# Varying a minibinder against a Paenibacillus CarD-like protein

The target is a CarD-like/TRCF RNAP-interacting domain-containing protein from Paenibacillus.

Target sequence: MFHEGDLISYSVHGVCRIDEVCVKSLAGVSKTYYELHPLSNETLKISIPVDKAPLQLQKLMGPEEAMTLIDSFMEQGIPWIDNNHERHHKYSAMVKTGEREEIAKVANTLMRKKQWSEENHKKLGNQDNQLLLSIENTLFQEMAISLNISFDDVLQAVEEKVAVKQ

Starting binder: MRPPFFEDLRFLRFIRRRDNEYYFLRLDGDGNYVLVVVEIDDDDRPDYEIFVFDDGDPEDLEELADAVIERYRQ

Co-folded model of the target and the binder:
């Protein structure tokens, strides 16, 4: 049960603040809703039923979990899949689990491929880059808030872990 | 740089326009049906609201969307 003012992790929107807990009567059915907004987009208002919240909203990660996730970027990542559609399907499915470790594995793999591509005068594909940006806007933002450091500090820390040669 | 958030939601159906407000039924990344309200001013960036539906019958989603729309007008 979350309360007004709480910060929470919302898998598709990143870190959000609970603005209000209110009852809405829609089509003769009364339900309690959270009204919330992502910290990354203060003009977006989201209303979600409290009964659906346990599936979609999580308590923020703690600082120790955030450091463990940053450290995990030293690992090699998952095997690259050459077929664009197969890759997008698999990586999107892993992100959809909402499991922070799985999401971090996808980001790690994409960042390593991005670094390799740049060293070879190429660019990461648009779908891959959009997925990576989505993870940065959600998972990395949550890590920054948990550690009480800037997003740029998190990005730099992760990039240093990924920069391990080969 | 970053795309608008609504580009990350899968389009299902345009429901209606009401003045400067546009109502869309979309599917979010977690598989929930959502009503997206887009308010567009002459010179300003659009404002957005998302209402996440509960596990309802797809045929009932238009009725629930209508109820949400009417509630905002009160």

All structures and outcomes here come from computation, and none has been measured experimentally.

## The binder's fourth strand and second helix

The first variant makes two changes to the starting binder, our initial template: I50A and R71N. On the fourth strand, I50 rests against the target's L44 and I46, while R71, on the second helix, leans on target L26. The pair is a probable impairment. A50 keeps its backbone hydrogen bonds to target K45 and S47 but loses the side-chain packing, and N71 hydrogen-bonds to the backbone of target S25. Less buried hydrophobic surface is a plausible cause.

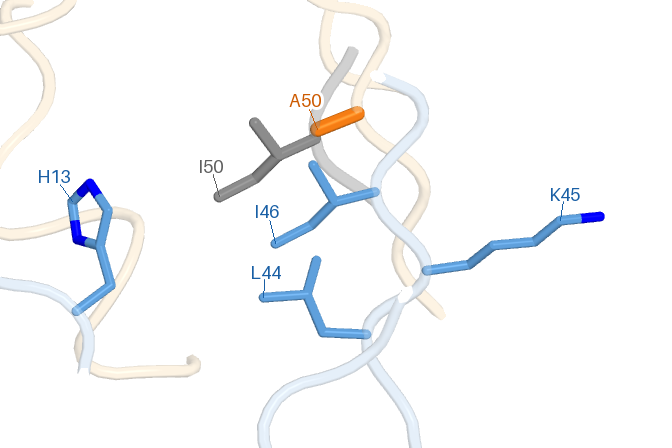
I50A near target L44 and I46, with the old side chain gray, the new one orange and target residues blue. Only one of the repeated predictions is pictured each time, with dashes for its possible hydrogen bonds; some don't hold up in repeat predictions, and the text doesn't count them.

Next, I50A is combined with G29E and F51Y. Loop residue G29 grazes target V12 and K96, and F51 lies against target K24, L26, Y33 and S47. The predicted binding verdict is much worsened, with no reliable placement of the binder. Trimming I50 while adding polar groups at the other two sites may be too much for the interface.

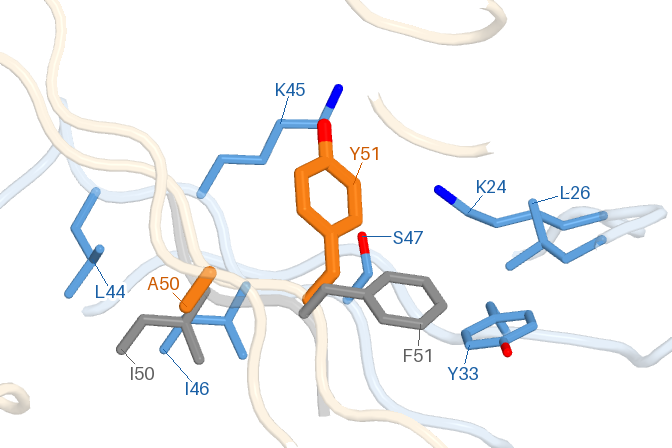
I50A and F51Y with target K24, L26, Y33, L44 and I46.

D47T alters a fourth-strand residue that brushes target T43, and R71E reverses the charge beside target L26. With both, the modelled complex seems more tightly bound, and this variant becomes the template. T47 has no consistent contact, while E71 still touches L26. An acid may suit the vicinity of target K24, though the contacts show no clear cause.

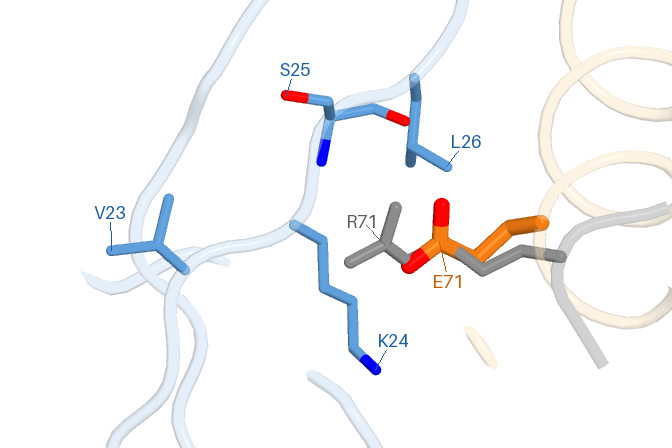
R71E beside target K24, S25 and L26.

## Around the target's K45 and K52

N32Y replaces a third-strand asparagine that hydrogen-bonds to target K52, and E49D shortens a glutamate that forms a salt bridge with target K45. Together they are a probable large impairment. No convincing arrangement of the complex emerges. A bulky ring may fit poorly against K52, and aspartate may fall short of K45.

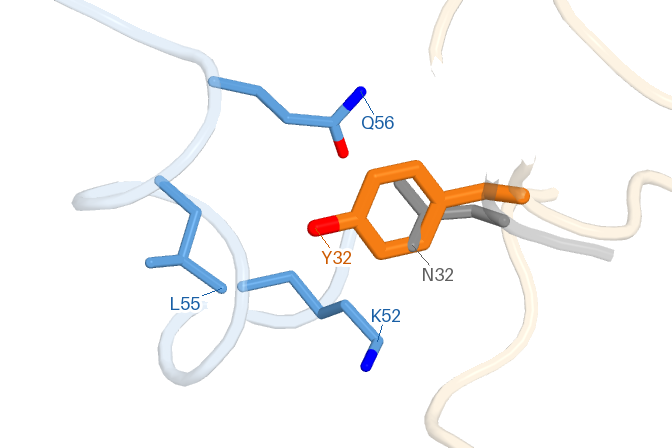
N32Y near target K52, L55 and Q56.

E49Q removes the charge facing target K45, and A67V enlarges a second-helix residue touching target L26. Predicted binding holds steady, and the template stays. The binder shifts: Q49 lies along K45 without a salt bridge, V67 meets target A27, and binder Y48 gains contacts with target T43 and L44. The salt bridge appears dispensable, at least in this pairing.

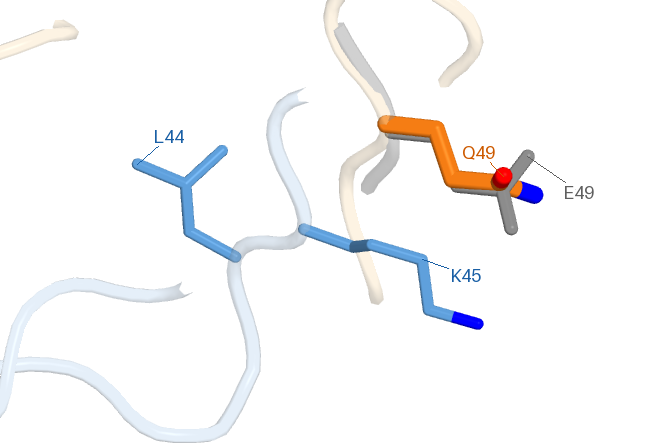
E49Q beside target L44 and K45.

E49M gives that same position a nonpolar side chain. It comes with V52E, at a valine that bonds to the backbone of target S47 and nestles against I48, P49 and K52. The predicted complex seems far more loosely bound and has no trustworthy geometry. Burying a carboxylate against I48 and P49 is the likelier problem, although M49 may contribute.

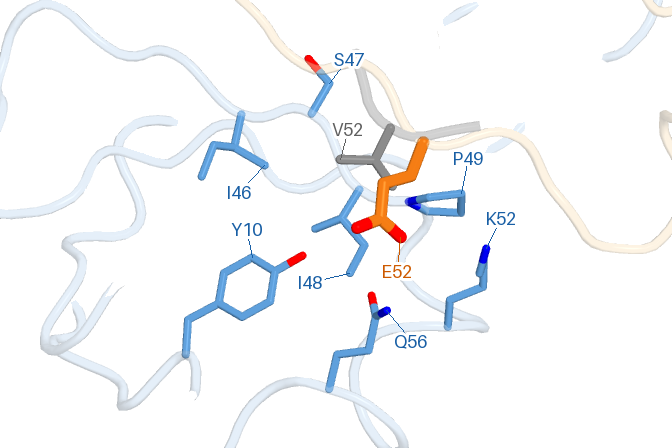
V52E among target S47, I48, P49 and K52.

## Binder position 51 and its surroundings

This variant carries F51K, D55S and E71K. In the template, F51 contacts target K24 and S47, D55 skims target K52, and E71 touches target L26. The set is a probable severe impairment. The binder cannot be placed with confidence. Every change makes it more positive near target lysines, so repulsion could compound the loss of the aromatic ring.

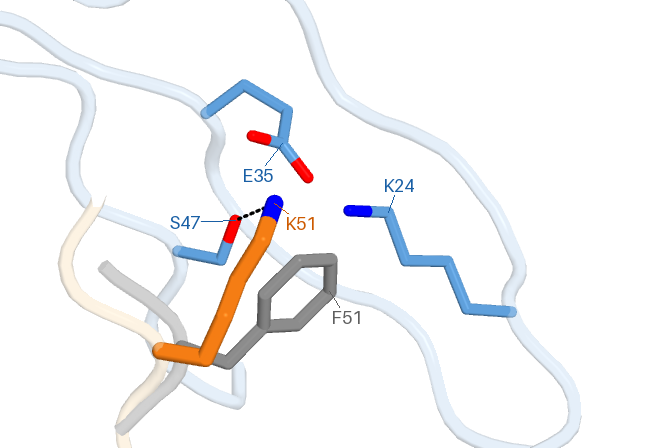
F51K near target K24, E35 and S47.

F51W enlarges the ring against target K24 and S47, while E7R changes a first-helix residue with no regular target contact. The predicted verdict is improved binding, and both changes enter the template. W51 also reaches target L26, and R7 remains uninvolved. Binder Y72 gains a hydrogen bond to the backbone of target S25, and Y48 engages target T43 and L44. The broad indole probably covers this patch more fully.

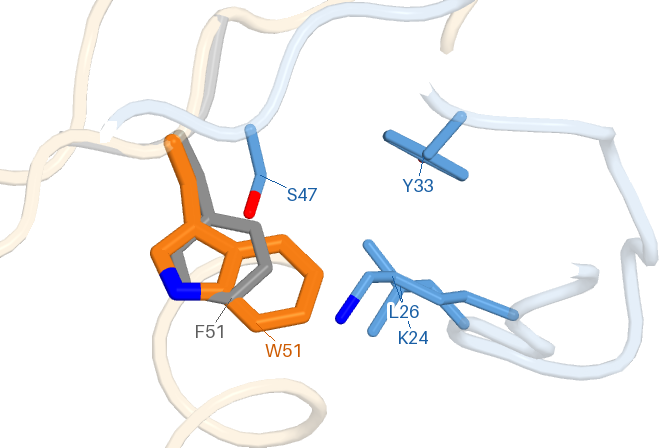
F51W with target K24, L26, Y33 and S47.

W51V shrinks the side chain spanning target K24, L26 and S47, and E71Q neutralizes a residue now only grazing target S25. With these, the computed complex seems much looser. V51 reaches only S47. Although Q71 meets S25 and L26, binder A67 loses L26, and Y72 loses K24 and its bond to S25. This suggests that the large ring also helps seat the neighboring helix.

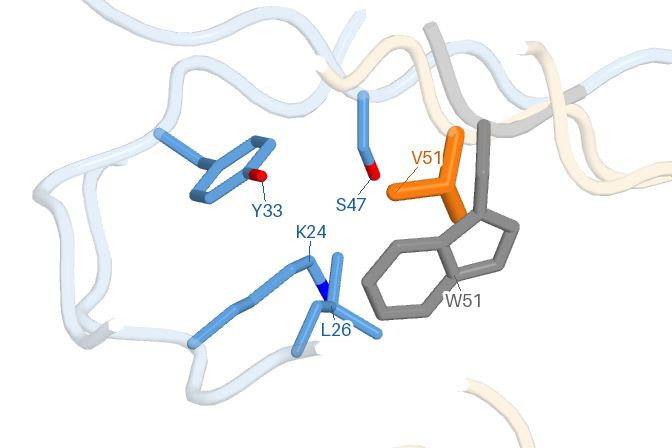
W51V with target K24, L26, Y33 and S47.

## The binder's loops and adjoining strands

D30Y replaces a loop aspartate that hydrogen-bonds to target S11 and touches Q56. Its companion, P46L, alters a fourth-strand residue at the fringe of target T43. The result is a probable wash, so neither is kept. Y30 lies against target Y10 and Q56, and L46 stays peripheral. New packing may offset the lost hydrogen bond.

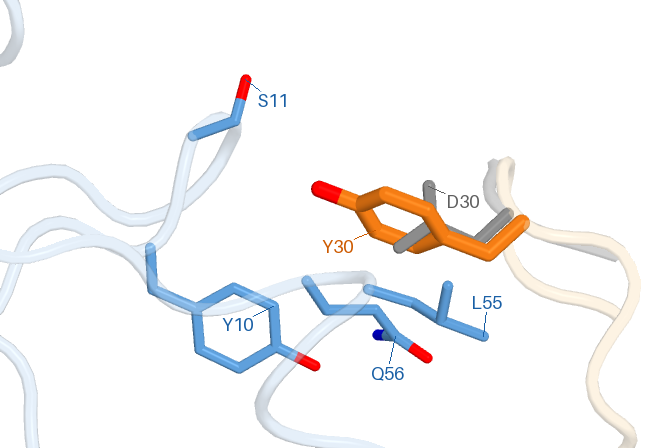
D30Y near target Y10, S11 and Q56, with the old binder overlaid on the new pose.

F53V, D54Q and D57E all fall in the loop after the fourth strand. F53 makes slight contact with target K52, and both aspartates form salt bridges with target K31. Predicted binding is sharply worsened. Neither Q54 nor E57 holds a target contact, V53 merely brushes target L26 and Y33, and binder W51 and Y72 lose L26. Releasing K31 probably accounts for part of the drop.

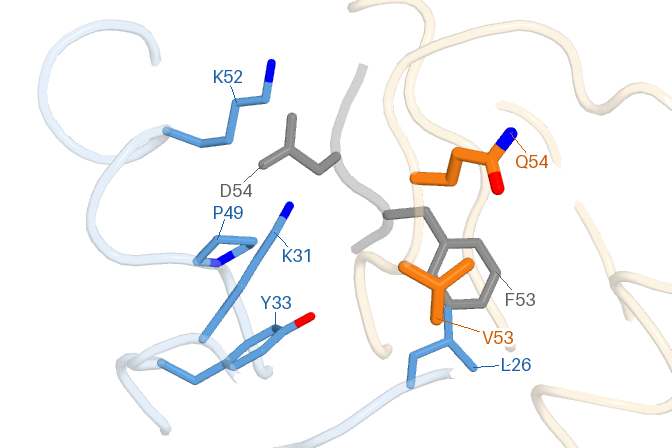
D54Q and F53V near target L26, K31, Y33 and K52.

P3F, F53G and E63D change binder residues that only skim target N41, K52 and A27, respectively. The modelled complex seems more loosely bound. F3 settles against N41, G53 stays marginal and D63 loses touch. Elsewhere, binder Y48 lets go of target T43 and L44, and V68 of L26. Glycine may make the loop too flexible, an indirect effect that these contacts cannot confirm.

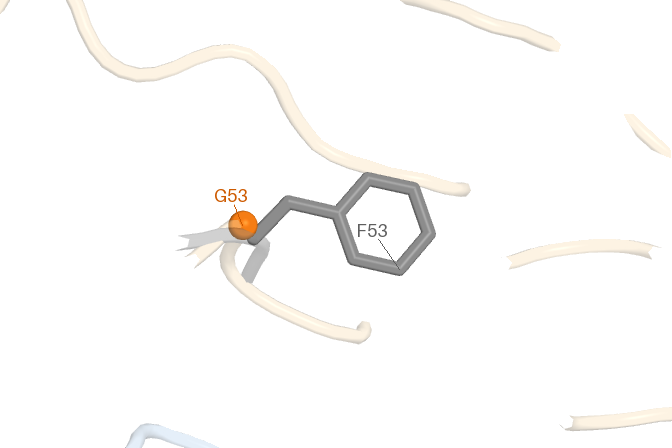
F53G, with no target residue near enough to be drawn.

N32L removes the amide bonded to target K52. Y48I changes a residue that pairs with the backbone of target T43 and K45 and rests on L44. The two are a probable major impairment. I48 preserves those contacts, but the binder shifts, L32 only grazes target Q56, and binder F5 leaves L44. Leucine cannot accept a hydrogen bond from K52, which may explain the loss.

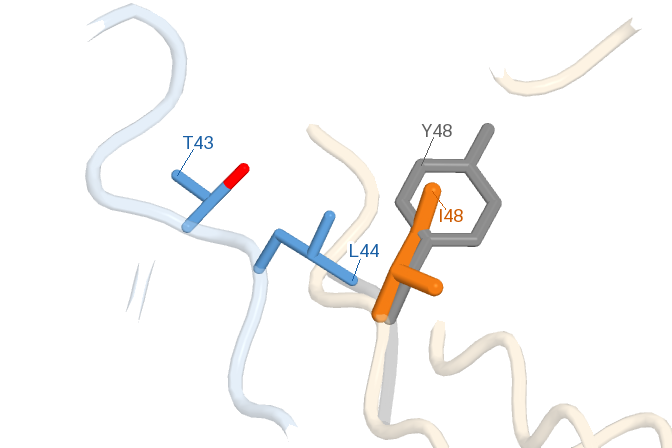
Y48I beside target T43 and L44.

F53I alters the residue brushing target K52, and D54E lengthens an acid paired with target K31. The binding prediction is much worsened. I53 remains marginal, while E54 keeps the salt bridge and adds contacts with target P49 and K52. It also approaches target D51, so like-charge repulsion may outweigh those gains. Alternatively, branched isoleucine may strain the loop.

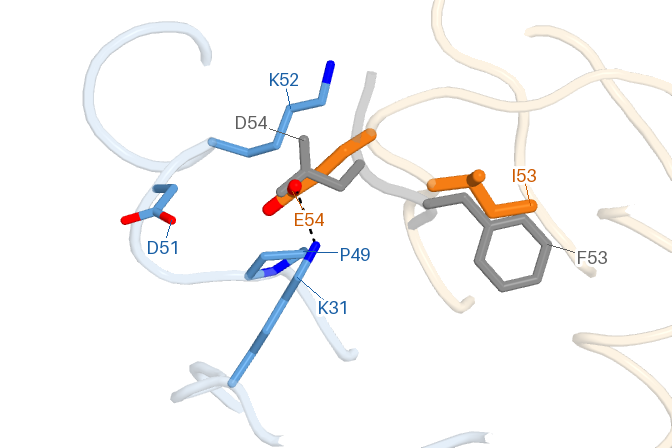
D54E and F53I near target K31, P49, D51 and K52.

## Where the binder's strands and second helix meet the target

N32R puts a positive charge on the hydrogen-bond partner of target K52, and A67K puts another where alanine fits against target L26 and A27. The predicted complex seems far less tightly bound, with no dependable binding mode. Arginine would be expected to repel K52, and lysine seems ill suited to a snug, nonpolar site.

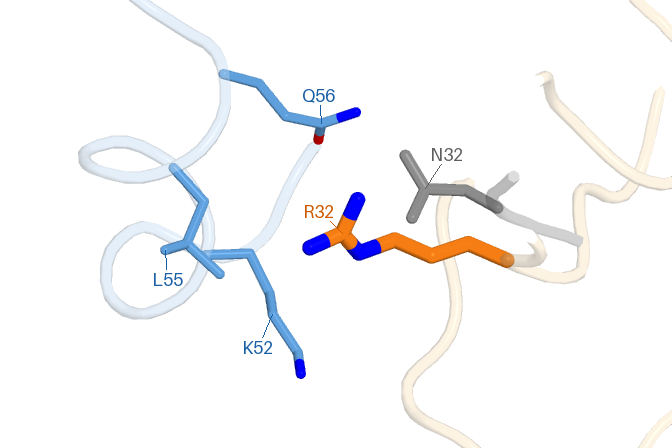
N32R near target K52, L55 and Q56.

W51V returns, this time with Y48M. The tryptophan covers target K24, L26 and S47, while the tyrosine touches L44 and pairs with the backbone of T43 and K45. This is a probable large impairment. The binder shifts, M48 loses its backbone pairing, and V51 again retains only S47. A similar outcome with a different companion strengthens the case for a large residue at 51.

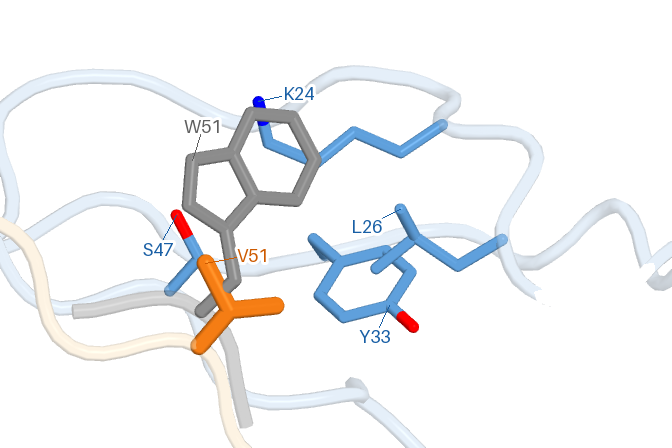
W51V beside target K24, L26, Y33 and S47.

I50F enlarges the side chain on target L44 and I46, V68L enlarges one on L26, and Y72F removes the hydroxyl from a residue touching K24 and L26 and bonded to the S25 backbone. Predicted binding is greatly worsened. F50 and L68 keep their partners, but F72 disengages, and binder D30 loses target S11 and Q56. The hydroxyl may anchor the helix, or the added bulk may push the surfaces apart.

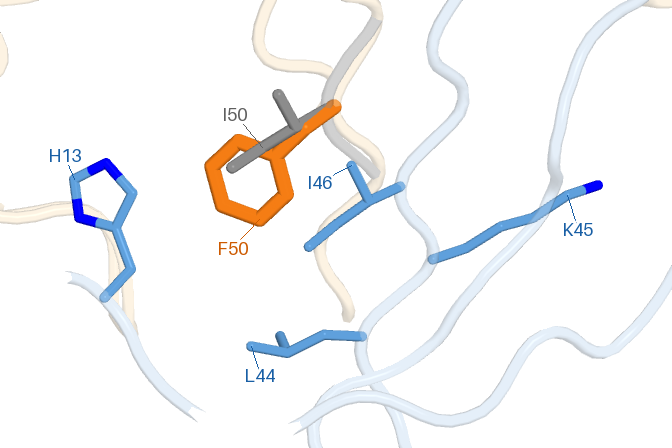
I50F with target H13, L44, K45 and I46.

## The binder's N-terminal region and loops

D8E and L9Y change residues at the end of the first helix that have no steady hold on the target. D30N neutralizes the aspartate contacting target S11 and Q56. The modelled complex seems more tightly bound, and all three join the template. E8 and Y9 reach target V12, Y9 hydrogen-bonds to H13, and N30 and binder D28 bond to Q56. This wider interface probably outweighs Y48's lost contacts with target T43 and L44.

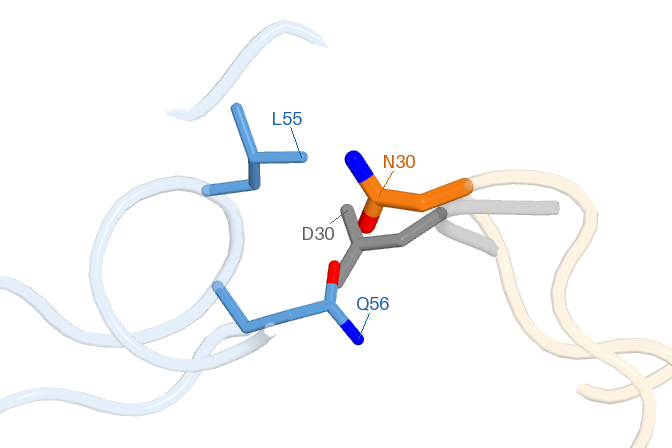
D30N near target L55 and Q56, with the old binder overlaid on the new pose.

F14Y changes a first-strand residue with no consistent target contact, and F53L changes one that grazes target L26 and K52. The pair is a probable improvement and is carried forward. Y14 stays out of the interface, L53 only brushes K52, and binder D54 stops touching K52. The contacts do not explain the gain.

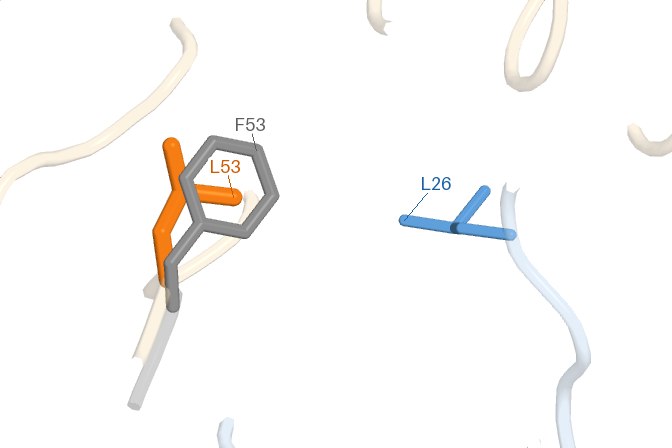
F53L near target L26.

## What the target wants from a binder

That last variant is the best overall and is predicted to bind far better than the start. It carries E7R, D8E, L9Y, F14Y, D30N, D47T, F51W, F53L and R71E.

Final binder: MRPPFFREYRFLRYIRRRDNEYYFLRLDGNGNYVLVVVEIDDDDRPTYEIWVLDDGDPEDLEELADAVIEEYRQ

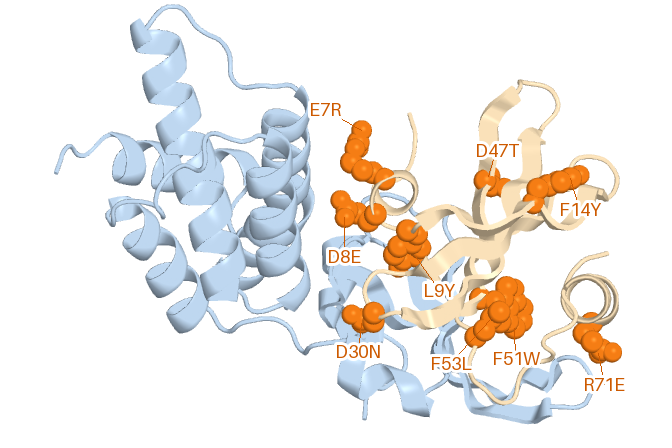
The final complex, with the target pale blue, the binder pale orange and side chains that differ from the start as orange spheres.

The predictions favor a binder strand whose positions 48, 50 and 52 pair with the backbone of target K45 and S47. Its side chains should be hydrophobic where they meet the target: isoleucine at 50 for L44 and I46, tryptophan at 51 for K24, L26 and Y33, and valine at 52 for I48 and P49. Binder A67, V68 and Y72 complete the cover over L26, with the tyrosine also bonding to the S25 backbone.

Around this core, the models prefer asparagine at 32 for target K52, aspartates at 54 and 57 for K31, an amide at 30 for Q56, and tyrosine at 9 for V12 and H13. Positions 30 and 49 tolerate some variation.

The predictions argue against shrinking 50 or 51, burying a charge at 52, lengthening 54 toward target D51, and placing positive residues near the target's lysines. Because every variant combines changes, each single-position preference remains an inference.